The target is the bacterial small ribosomal subunit protein uS9: MKYYATGRRKTAIARVWLMPGEGKISINRREAEQYLTRPTNMKFVEQPLVETDTRESYDVWATARGGGLSGQAGAVRLGIARALIRINGEFRAPLKAAGHLSRDPRKKERKKYGRRGARARFQFSKR

The starting design is a 65-residue minibinder: MIELQVEEDEPEFLRDFVEMAAEYEYAMNNAGSMPKQDVTQAIVEFEFAKEYLAPMIRKKLKEAQ

This is the structural model for those sequences.
């Protein structure tokens, strides 16, 4: 069974697929370590899996586009974290505490309207 | 914002499904001018998307009965 989620960082967008496996991580059909080249980016991508003790339980197949490699690594990391929560909601707390869900303080998803981020105004509209 | 709106996973995936289908079509039409890895990536991801979509549809059909 596969689990799907997306992640974003700066202009980078990643689509992330998690499936039961042995801990292989691929990005754009290349091994993540080879694709990202920098060890810091590779460790960044691994962190949600390490934090939830699932690094060797799931394979990750991701596609990333836009931005630079570090932005893409962040996008993939967020997508992995979101997909893990779909597998087991109990992963949310450790992932949030470790900062892997830092995009929106609420459980994902909400957009604030307006010119700056959080506004207290009730009214909103789609853009 | 009220309660921060919780977006359902289905609308997000369905929009991405359309994008994956378009990327597949582009790859099929431009395979001779794309790196082979990029063509294969579009094909494989669209297969994943179709496999993911089928259970969602089947579940909805059961709920309609």
């Amino acid at each position: 069974m596969k689990y799907y989620a997306t992640g974003r960082r700066k202009t980078a967008i990643a689509r992330v697929w998690l499936m039961p496996g042995e801990g292989k991580i691929s990005i754009n059909r290349r091994e993540a370590e080879q694709y990202l080249t920098r060890p810091t980016n590779m460790k960044f991508v691994e962190q949600p899996l390490v934090e939830t003790d699932t690094r060797e339980s799931y394979d990750v197949w991701a596609t990333a586009r836009g931005g630079g490699l570090s932005g893409q690594a962040g996008a993939v990391r967020l997508g992995i974290a979101r997909a893990l929560i779909r597998i087991n909601g109990e992963f949310r707390a450790p992932l949030k505490a470790a900062g892997h869900l830092s995009r929106d303080p609420r459980k994902k998803e909400r957009k604030k309207y307006g010119r700056r981020g959080a506004r207290a105004r009730f009214q909103f509209s789609k853009r | 914002m009220i309660e921060l709106q919780v977006e359902e996973d289905e609308p997000e995936f369905l929009r991405d499904f359309v994008e994956m289908a378009a990327e597949y079509e582009y790859a099929m039409n431009n395979a001779g001018s794309m790196p082979k890895q990029d063509v294969t990536q579009a094909i494989v991801e669209f297969e994943f998307a179709k496999e993911y979509l089928a259970p969602m549809i089947r579940k909805k059909l059961k709920e309609a009965q």

The site lies mainly on the target's β-strands, where Tyr4, Trp17, Met19 and Trp61 offer aromatic and nonpolar surface beside Thr6 and Thr63. Among and around them are the target's positively charged Lys2, Arg15, Arg29, Arg65, Arg82 and Arg86. The binder lays two helices across this face.

All structures and binding effects here are computed rather than measured. Each step makes substitutions in the best binder so far, the parent sequence, and is judged against it.

## Step 1: Positions 41 and 45

Give me a call on Gln41→Thr with Glu45→Phe: keep, cut, or indifferent?

Prediction: Cut; modelled binding worsens. In the parent's second helix, Glu45 forms a salt bridge with target Arg15 and hydrogen bonds with target Trp17 and Thr63, while Gln41 rests against target Asn28, Arg29 and Thr63. Phenylalanine cannot supply those polar bonds, a likely cost, but the variant cannot be placed reliably and either substitution could be responsible.

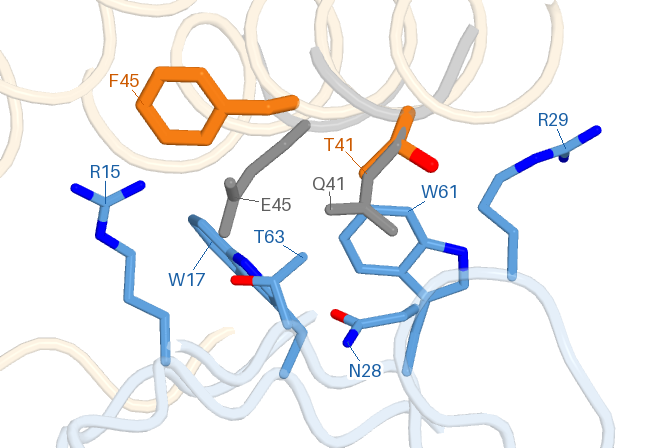
Gln41→Thr and Glu45→Phe near target Arg15, Trp17, Arg29 and Thr63, with old side chains gray, new ones orange and target residues blue. Throughout, dashed lines are the polar contacts of just the one model drawn; the text follows the consensus of the predictions, so the two can differ.

## Step 2: Position 6

Weaker or stronger: the binder with Val6→Phe?

Prediction: Stronger, as computed, so Phe6 enters the parent sequence. In this binder loop, valine only grazes target Glu109, and phenylalanine finds no lasting partner. Elsewhere, binder Met20 gains packing against target Tyr4, and binder Tyr52 against target Tyr3. The benefit may be indirect, since the loop's own contacts do not explain it.

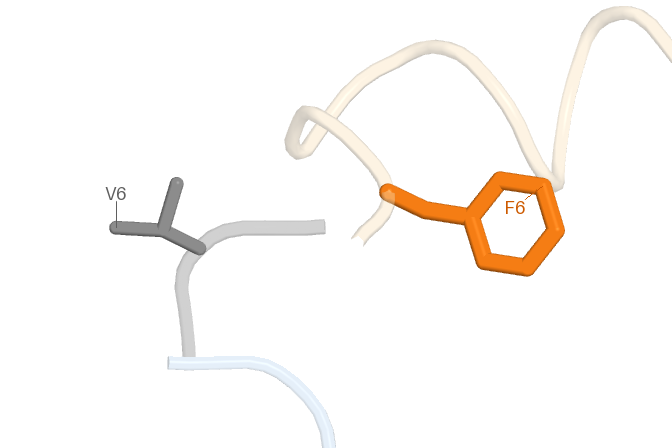
Val6→Phe, with no target residue near enough to show.

## Step 3: Positions 9 and 45

With Asp9→Gln and Glu45→Val, does the binder become less sticky toward the target?

Prediction: Yes, it is expected to be far less sticky. Binder Asp9, in the first helix, pairs with target Arg86, just as binder Glu45 pairs with target Arg15. Both replacements are neutral, and no dependable bound arrangement emerges. Losing charge pairing on both helices at once is a plausible cause.

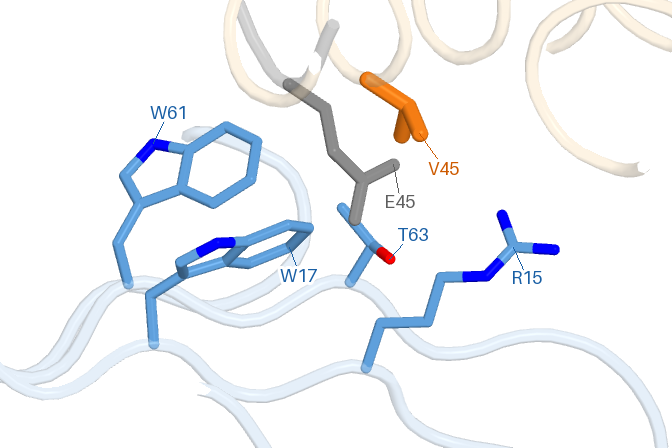
Glu45→Val beside target Arg15, Trp17, Trp61 and Thr63.

## Step 4: Positions 12 and 49

What do Glu12→Gln and Ala49→Tyr do to complex formation?

Prediction: Complex formation is predicted to be strongly disfavoured. In the parent, Glu12 hydrogen-bonds to target Thr6 and pairs with target Arg82, while little Ala49 fits against target Trp17. Glutamine gives up the charge and tyrosine may crowd the tryptophan, though the variant's geometry is too uncertain to confirm either explanation.

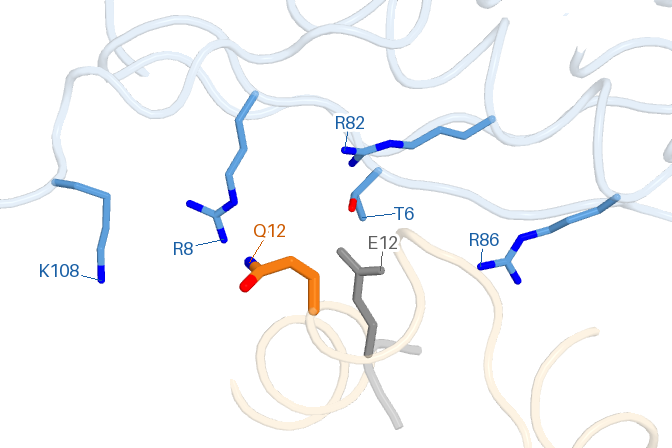
Glu12→Gln with target residues including Thr6, Arg82 and Arg86.

## Step 5: Position 12

Keep, cut, or indifferent: what is your call on Glu12→Asp alone?

Prediction: Cut; computed binding worsens. Aspartate keeps the charge but is one methylene shorter, and the links to target Thr6 and Arg82 disappear. The binder shifts, its Asp9 trading target Arg86 for Arg92. Reach appears to matter here, even when charge is preserved.

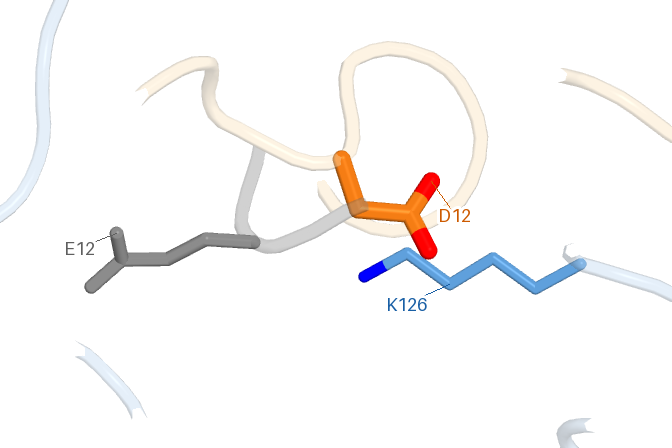
Glu12→Asp, shown with target Lys126.

## Step 6: Positions 45 and 48

Is the binder weaker or stronger with Glu45→Arg and Phe48→Ile?

Prediction: Much weaker in the model, with no trustworthy placement on the target. Arginine puts a positive charge where glutamate paired with target Arg15, inviting repulsion. Isoleucine removes a ring that spreads over target Lys2, Trp17, Met19 and Trp61. Both could contribute.

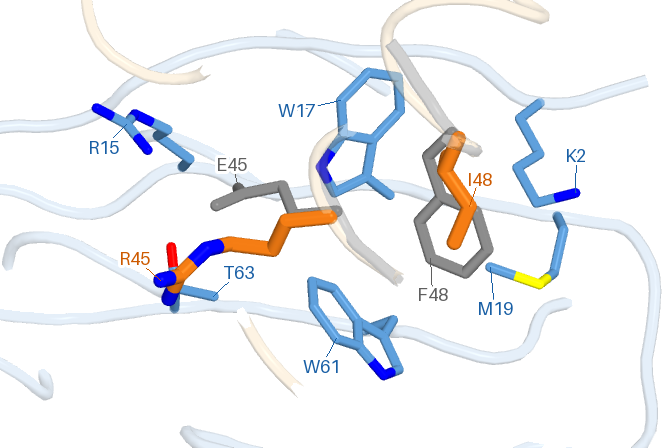
Glu45→Arg and Phe48→Ile against target Lys2, Arg15, Trp17, Met19 and Trp61.

## Step 7: Positions 15 and 41

Tell me if you can: do Arg15→Lys and Gln41→Val make the binder less sticky?

Prediction: Yes, less sticky, as modelled. The binder's own position 15 has no persistent target contact with either side chain. Binder Gln41, however, lies against target Asn28, Arg29, Trp61 and Thr63, whereas the shorter valine only brushes Thr63. Binder Tyr52 also leaves target Tyr3. Lost packing seems the likeliest explanation.

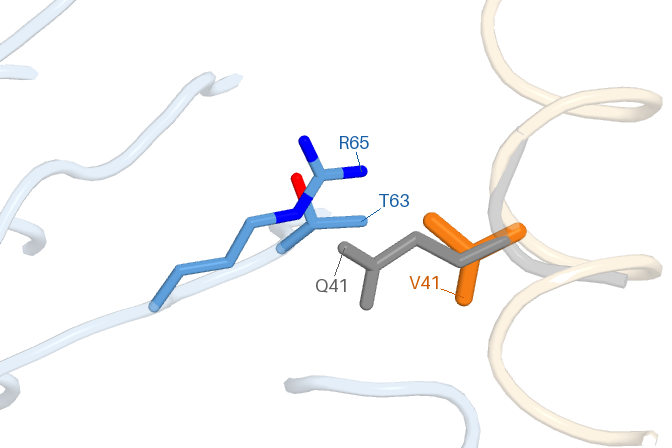
Gln41→Val near target Thr63 and Arg65.

## Step 8: Positions 11 and 16

How does complex formation respond to Pro11→Tyr with Asp16→Tyr?

Prediction: It is predicted to be heavily disfavoured. Binder Pro11 has no regular partner, but binder Asp16 nestles against target Tyr4 and hydrogen-bonds to it. A bulky ring may not fit there, although without a credible model of the complex the new contacts are unknown.

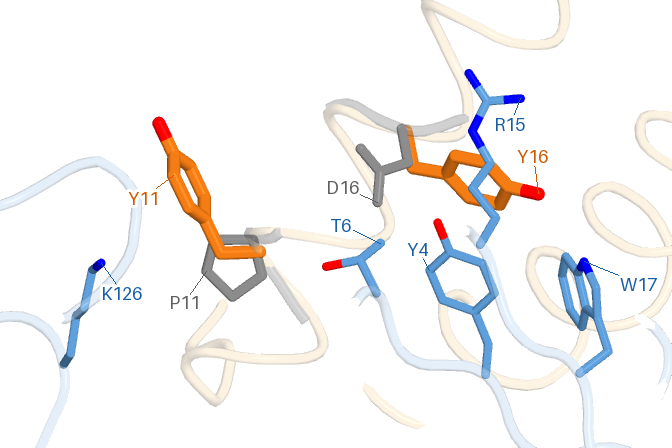
Pro11→Tyr and Asp16→Tyr with target residues including Tyr4, Thr6, Arg15 and Trp17.

## Step 9: Positions 11 and 40

Your call on Pro11→Ser with Thr40→Leu: keep, cut, or indifferent?

Prediction: Keep; predicted binding improves, and both substitutions carry forward. Binder position 11 still makes no stable target contact. At binder position 40, leucine leans on target Arg29 as threonine did. It may cover the arginine's hydrocarbon stem better, and it generally suits a helix better, but serine's share cannot be separated out.

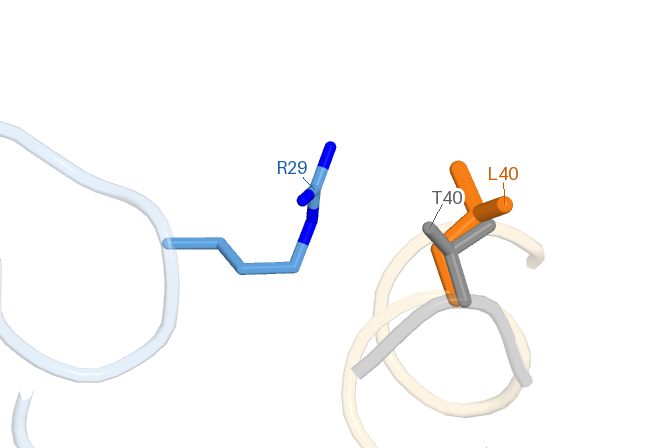
Thr40→Leu beside target Arg29.

## Step 10: Positions 23 and 37

Weaker or stronger: the binder carrying Glu23→Leu and Gln37→Thr?

Prediction: Weaker, as computed. Binder Glu23 forms salt bridges with target Arg15 and Arg65; leucine merely rests on Arg65. Binder Gln37 hydrogen-bonds to target Arg29; threonine just skims target Arg30. The binder also moves, and its Glu45 and Ala49 lose a hydrogen bond and packing, respectively, with target Trp17. These arginines seem to prefer long polar partners here.

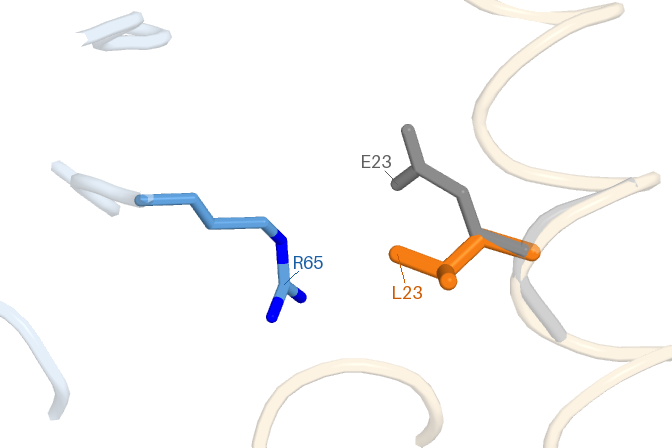
Glu23→Leu beside target Arg65.

## Step 11: Positions 6 and 23

With Phe6→Lys and Glu23→Asp, does the binder lose stickiness?

Prediction: Yes, the expected loss is large. The binder's loop gives up only a faint contact with target Phe124, and its Asp23 retains the salt bridges to target Arg15 and Arg65. The contacts do not explain so large a drop. An added positive charge near a basic target, or poorer geometry from the shorter acid, might contribute.

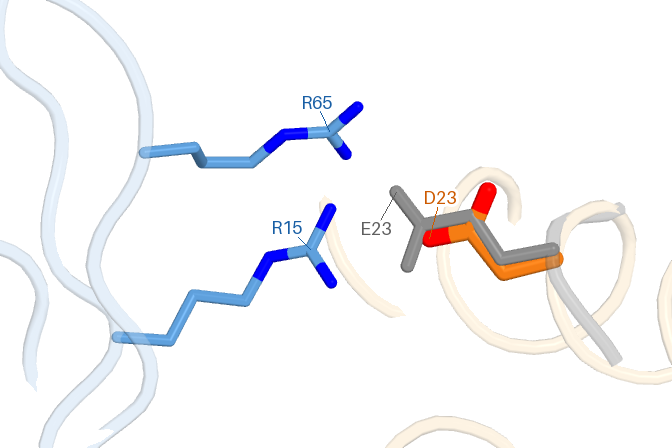
Glu23→Asp with target Arg15 and Arg65.

## Step 12: Positions 23 and 45

What outcome do you predict for complex formation with Glu23→Gln and Glu45→Trp?

Prediction: It is computed to be strongly disfavoured. Binder Trp45 spreads over target Arg15, Trp17, Trp61, Ala62 and Thr63, but without glutamate's salt bridge or hydrogen bonds. Binder Gln23 loses the salt bridges to target Arg15 and Arg65, and the binder shifts, its Gln37 and Leu40 leaving target Arg29. Extra bulk apparently cannot replace the acids around target Arg15.

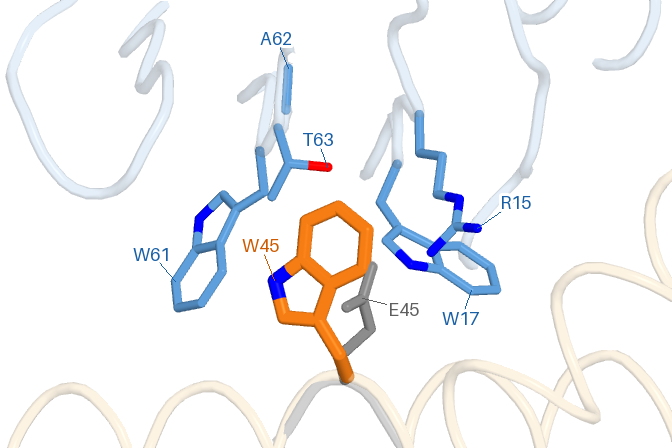
Glu45→Trp among target Arg15, Trp17, Trp61, Ala62 and Thr63.

## Step 13: Positions 37 and 47

Keep, cut, or indifferent: Gln37→Asp together with Glu47→Gln?

Prediction: Keep; modelled binding improves, and both join the parent sequence. At binder position 37, a hydrogen bond to target Arg29 becomes a salt bridge, while position 47 has no lasting target contact before or after. In effect, a negative charge moves to where it has a partner, which may account for the gain.

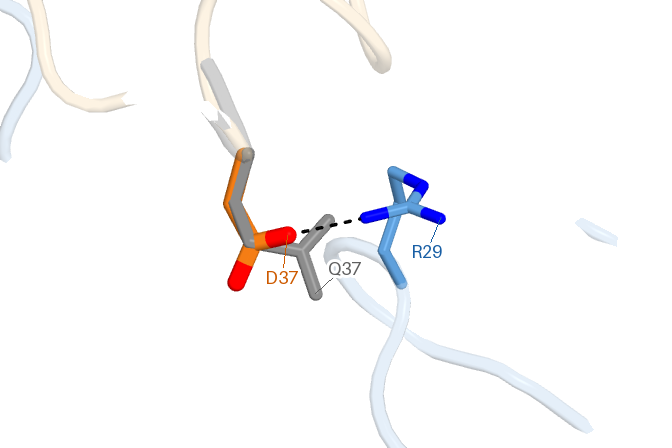
Gln37→Asp beside target Arg29.

## Step 14: Positions 37 and 44

Do Asp37→Gln and Val44→Glu make the binder weaker or stronger?

Prediction: Stronger in the model, making this the new parent sequence. Binder position 37 returns to hydrogen bonding with target Arg29, and binder Glu44 takes over the salt bridge. It also preserves valine's packing against target Trp61 and adds a hydrogen bond to it. Glutamate seems long enough to serve both the arginine and the tryptophan.

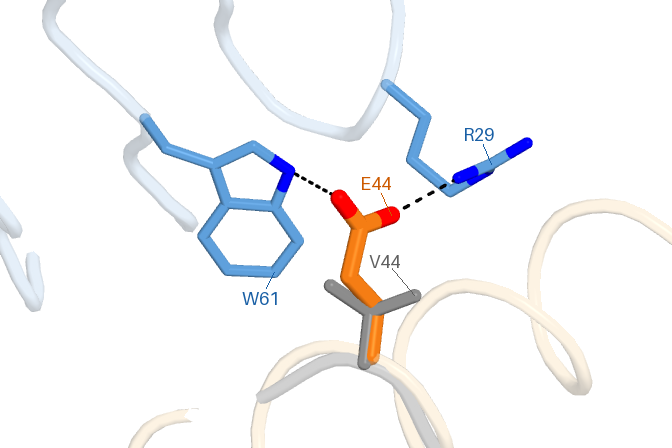
Val44→Glu with target Arg29 and Trp61.

## Step 15: Positions 15 and 49

Can you tell me whether the binder is less sticky with Arg15→Glu and Ala49→Arg?

Prediction: Yes, it is predicted to be far less sticky, and its position on the target is unresolved. Binder Arg15 has no steady partner to lose, but binder Ala49 sits against target Trp17. As with tyrosine in step 4, a large side chain may lack room there, though neither step changes position 49 alone.

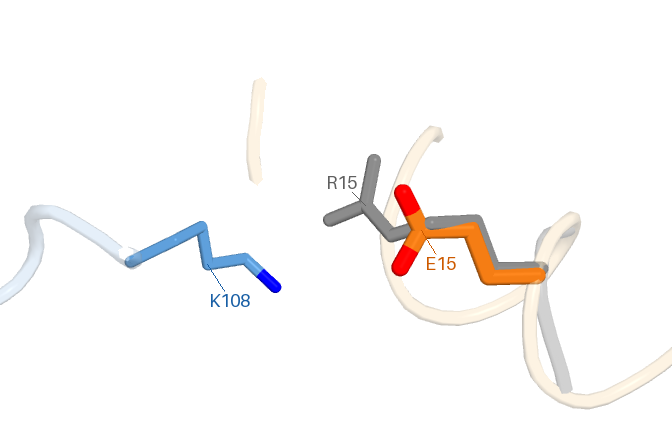
The binder's Arg15→Glu, shown with target Lys108.

## Step 16: Positions 16 and 37

What happens to complex formation with Asp16→Ser and Gln37→Asp?

Prediction: It is predicted to be about unchanged, and the parent sequence stays. Binder Ser16 maintains aspartate's hydrogen bond and packing with target Tyr4, although binder Met20 loses touch with that ring. Binder Asp37 again forms a salt bridge with target Arg29, perhaps adding little now that Glu44 supplies one. Opposing effects could also cancel.

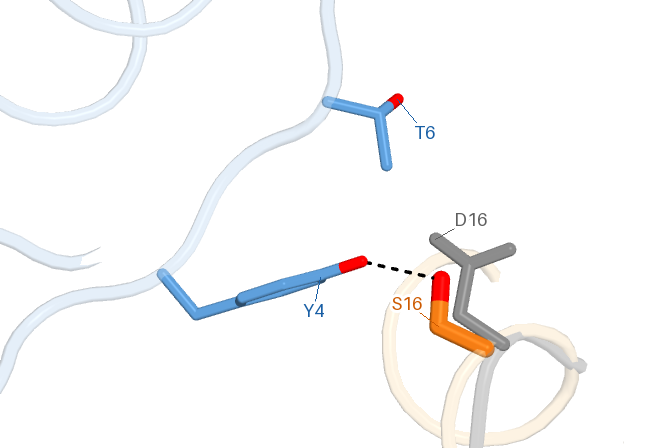
Asp16→Ser near target Tyr4 and Thr6.

## Step 17: Positions 13 and 16

Give me a call on Phe13→Val with Asp16→Asn: keep, cut, or indifferent?

Prediction: Cut; computed binding worsens sharply. Binder Phe13 spans target Tyr4 and Trp17, whereas valine reaches only Tyr4. Binder Asn16 loses aspartate's hydrogen bond to that tyrosine and scarcely meets it, and binder Met20 slips off it too. A looser hold on this aromatic patch probably outweighs the contacts gained elsewhere.

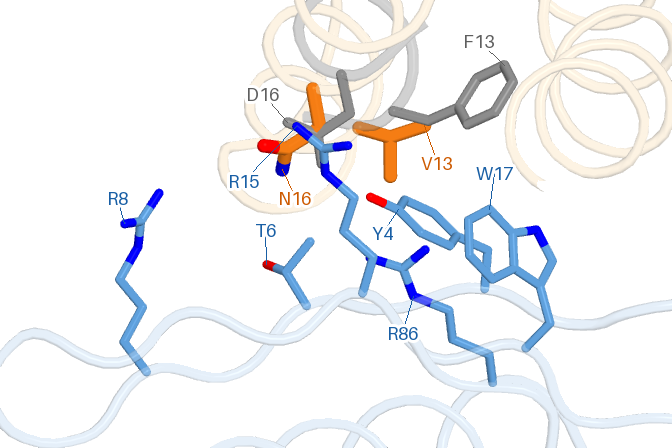
Phe13→Val and Asp16→Asn with target residues including Tyr4, Thr6, Arg15 and Trp17.

## Step 18: Positions 41 and 48

Weaker or stronger: the binder with Gln41→Glu and Phe48→Ile?

Prediction: Far weaker, as modelled. Binder Glu41 stays against target Arg29 and Thr63 and exchanges target Trp61 for Asn28, but forms no salt bridge. Binder Ile48 falls short of target Met19, and binder Glu45 swaps its hydrogen bond from target Trp17 to Thr63. An unpaired charge and a missing ring are both plausible costs.

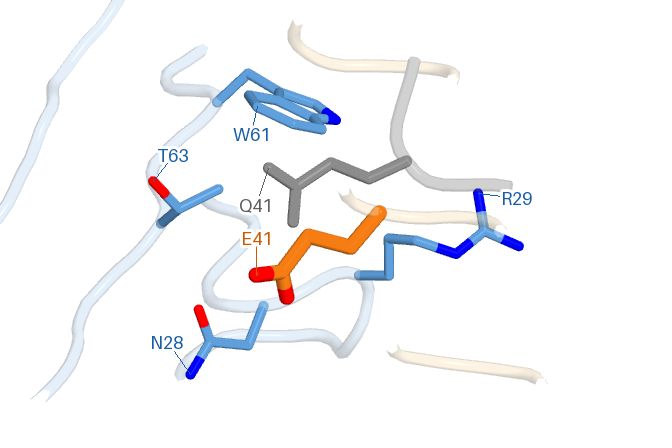
Gln41→Glu among target Asn28, Arg29, Trp61 and Thr63.

## Step 19: Positions 48 and 52

With Phe48→Val and Tyr52→Val, does the binder become less sticky?

Prediction: Yes, it is expected to be much less sticky. Binder position 48 again loses target Met19, and position 52 loses target Tyr4 and Trp17, keeping only Lys2. Binder Gln41 and Glu44 also give up contacts with target Trp61. Valines probably cannot cover the surface these rings do, and they are less at home in a helix.

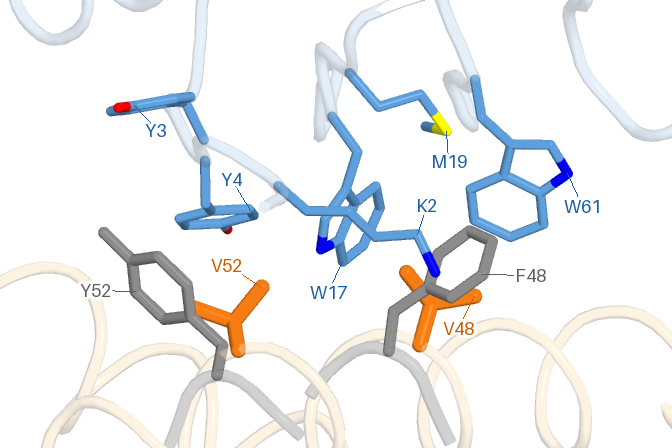
Phe48→Val and Tyr52→Val facing target Lys2, Tyr4, Trp17, Met19 and Trp61.

## What this target wants

The best design comes from step 14 and is predicted to bind far better than the start, with a confidently modelled interface. It carries Val6→Phe, Pro11→Ser, Thr40→Leu, Val44→Glu and Glu47→Gln.

Its sequence is: MIELQFEEDESEFLRDFVEMAAEYEYAMNNAGSMPKQDVLQAIEEFQFAKEYLAPMIRKKLKEAQ

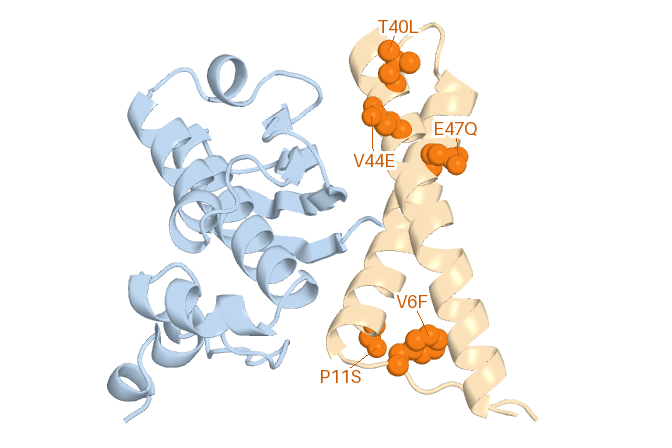
The final complex, with the target pale blue, the binder pale orange and side chains that differ from the start as orange spheres.

The predictions favour a binder that covers the target's aromatic patch with large side chains: Phe13, Met20 and Tyr52 over target Tyr4 and Trp17, and Phe48 over target Trp17, Met19 and Trp61. Beside these, they favour a small Ala49, and a short hydrogen-bonding side chain, aspartate or serine, at binder position 16.

Around that centre, they favour acids that reach the target's positive charges: binder Glu23 and Glu45 for target Arg15, binder Asp9 for target Arg86, and binder Glu12 for target Arg82 and Arg86. Binder Glu51 pairs with target Lys2 but is untested. Target Arg29 is best served by binder Glu44, supported by Gln37, Leu40 and Gln41.

The predictions disfavour variants that replace binder Glu45, shorten Glu12, trim the interface rings or Gln41 to small branched residues, or add bulk at positions 16 and 49. Since most substitutions come in pairs, this overall pattern is better supported than the contribution of any single residue.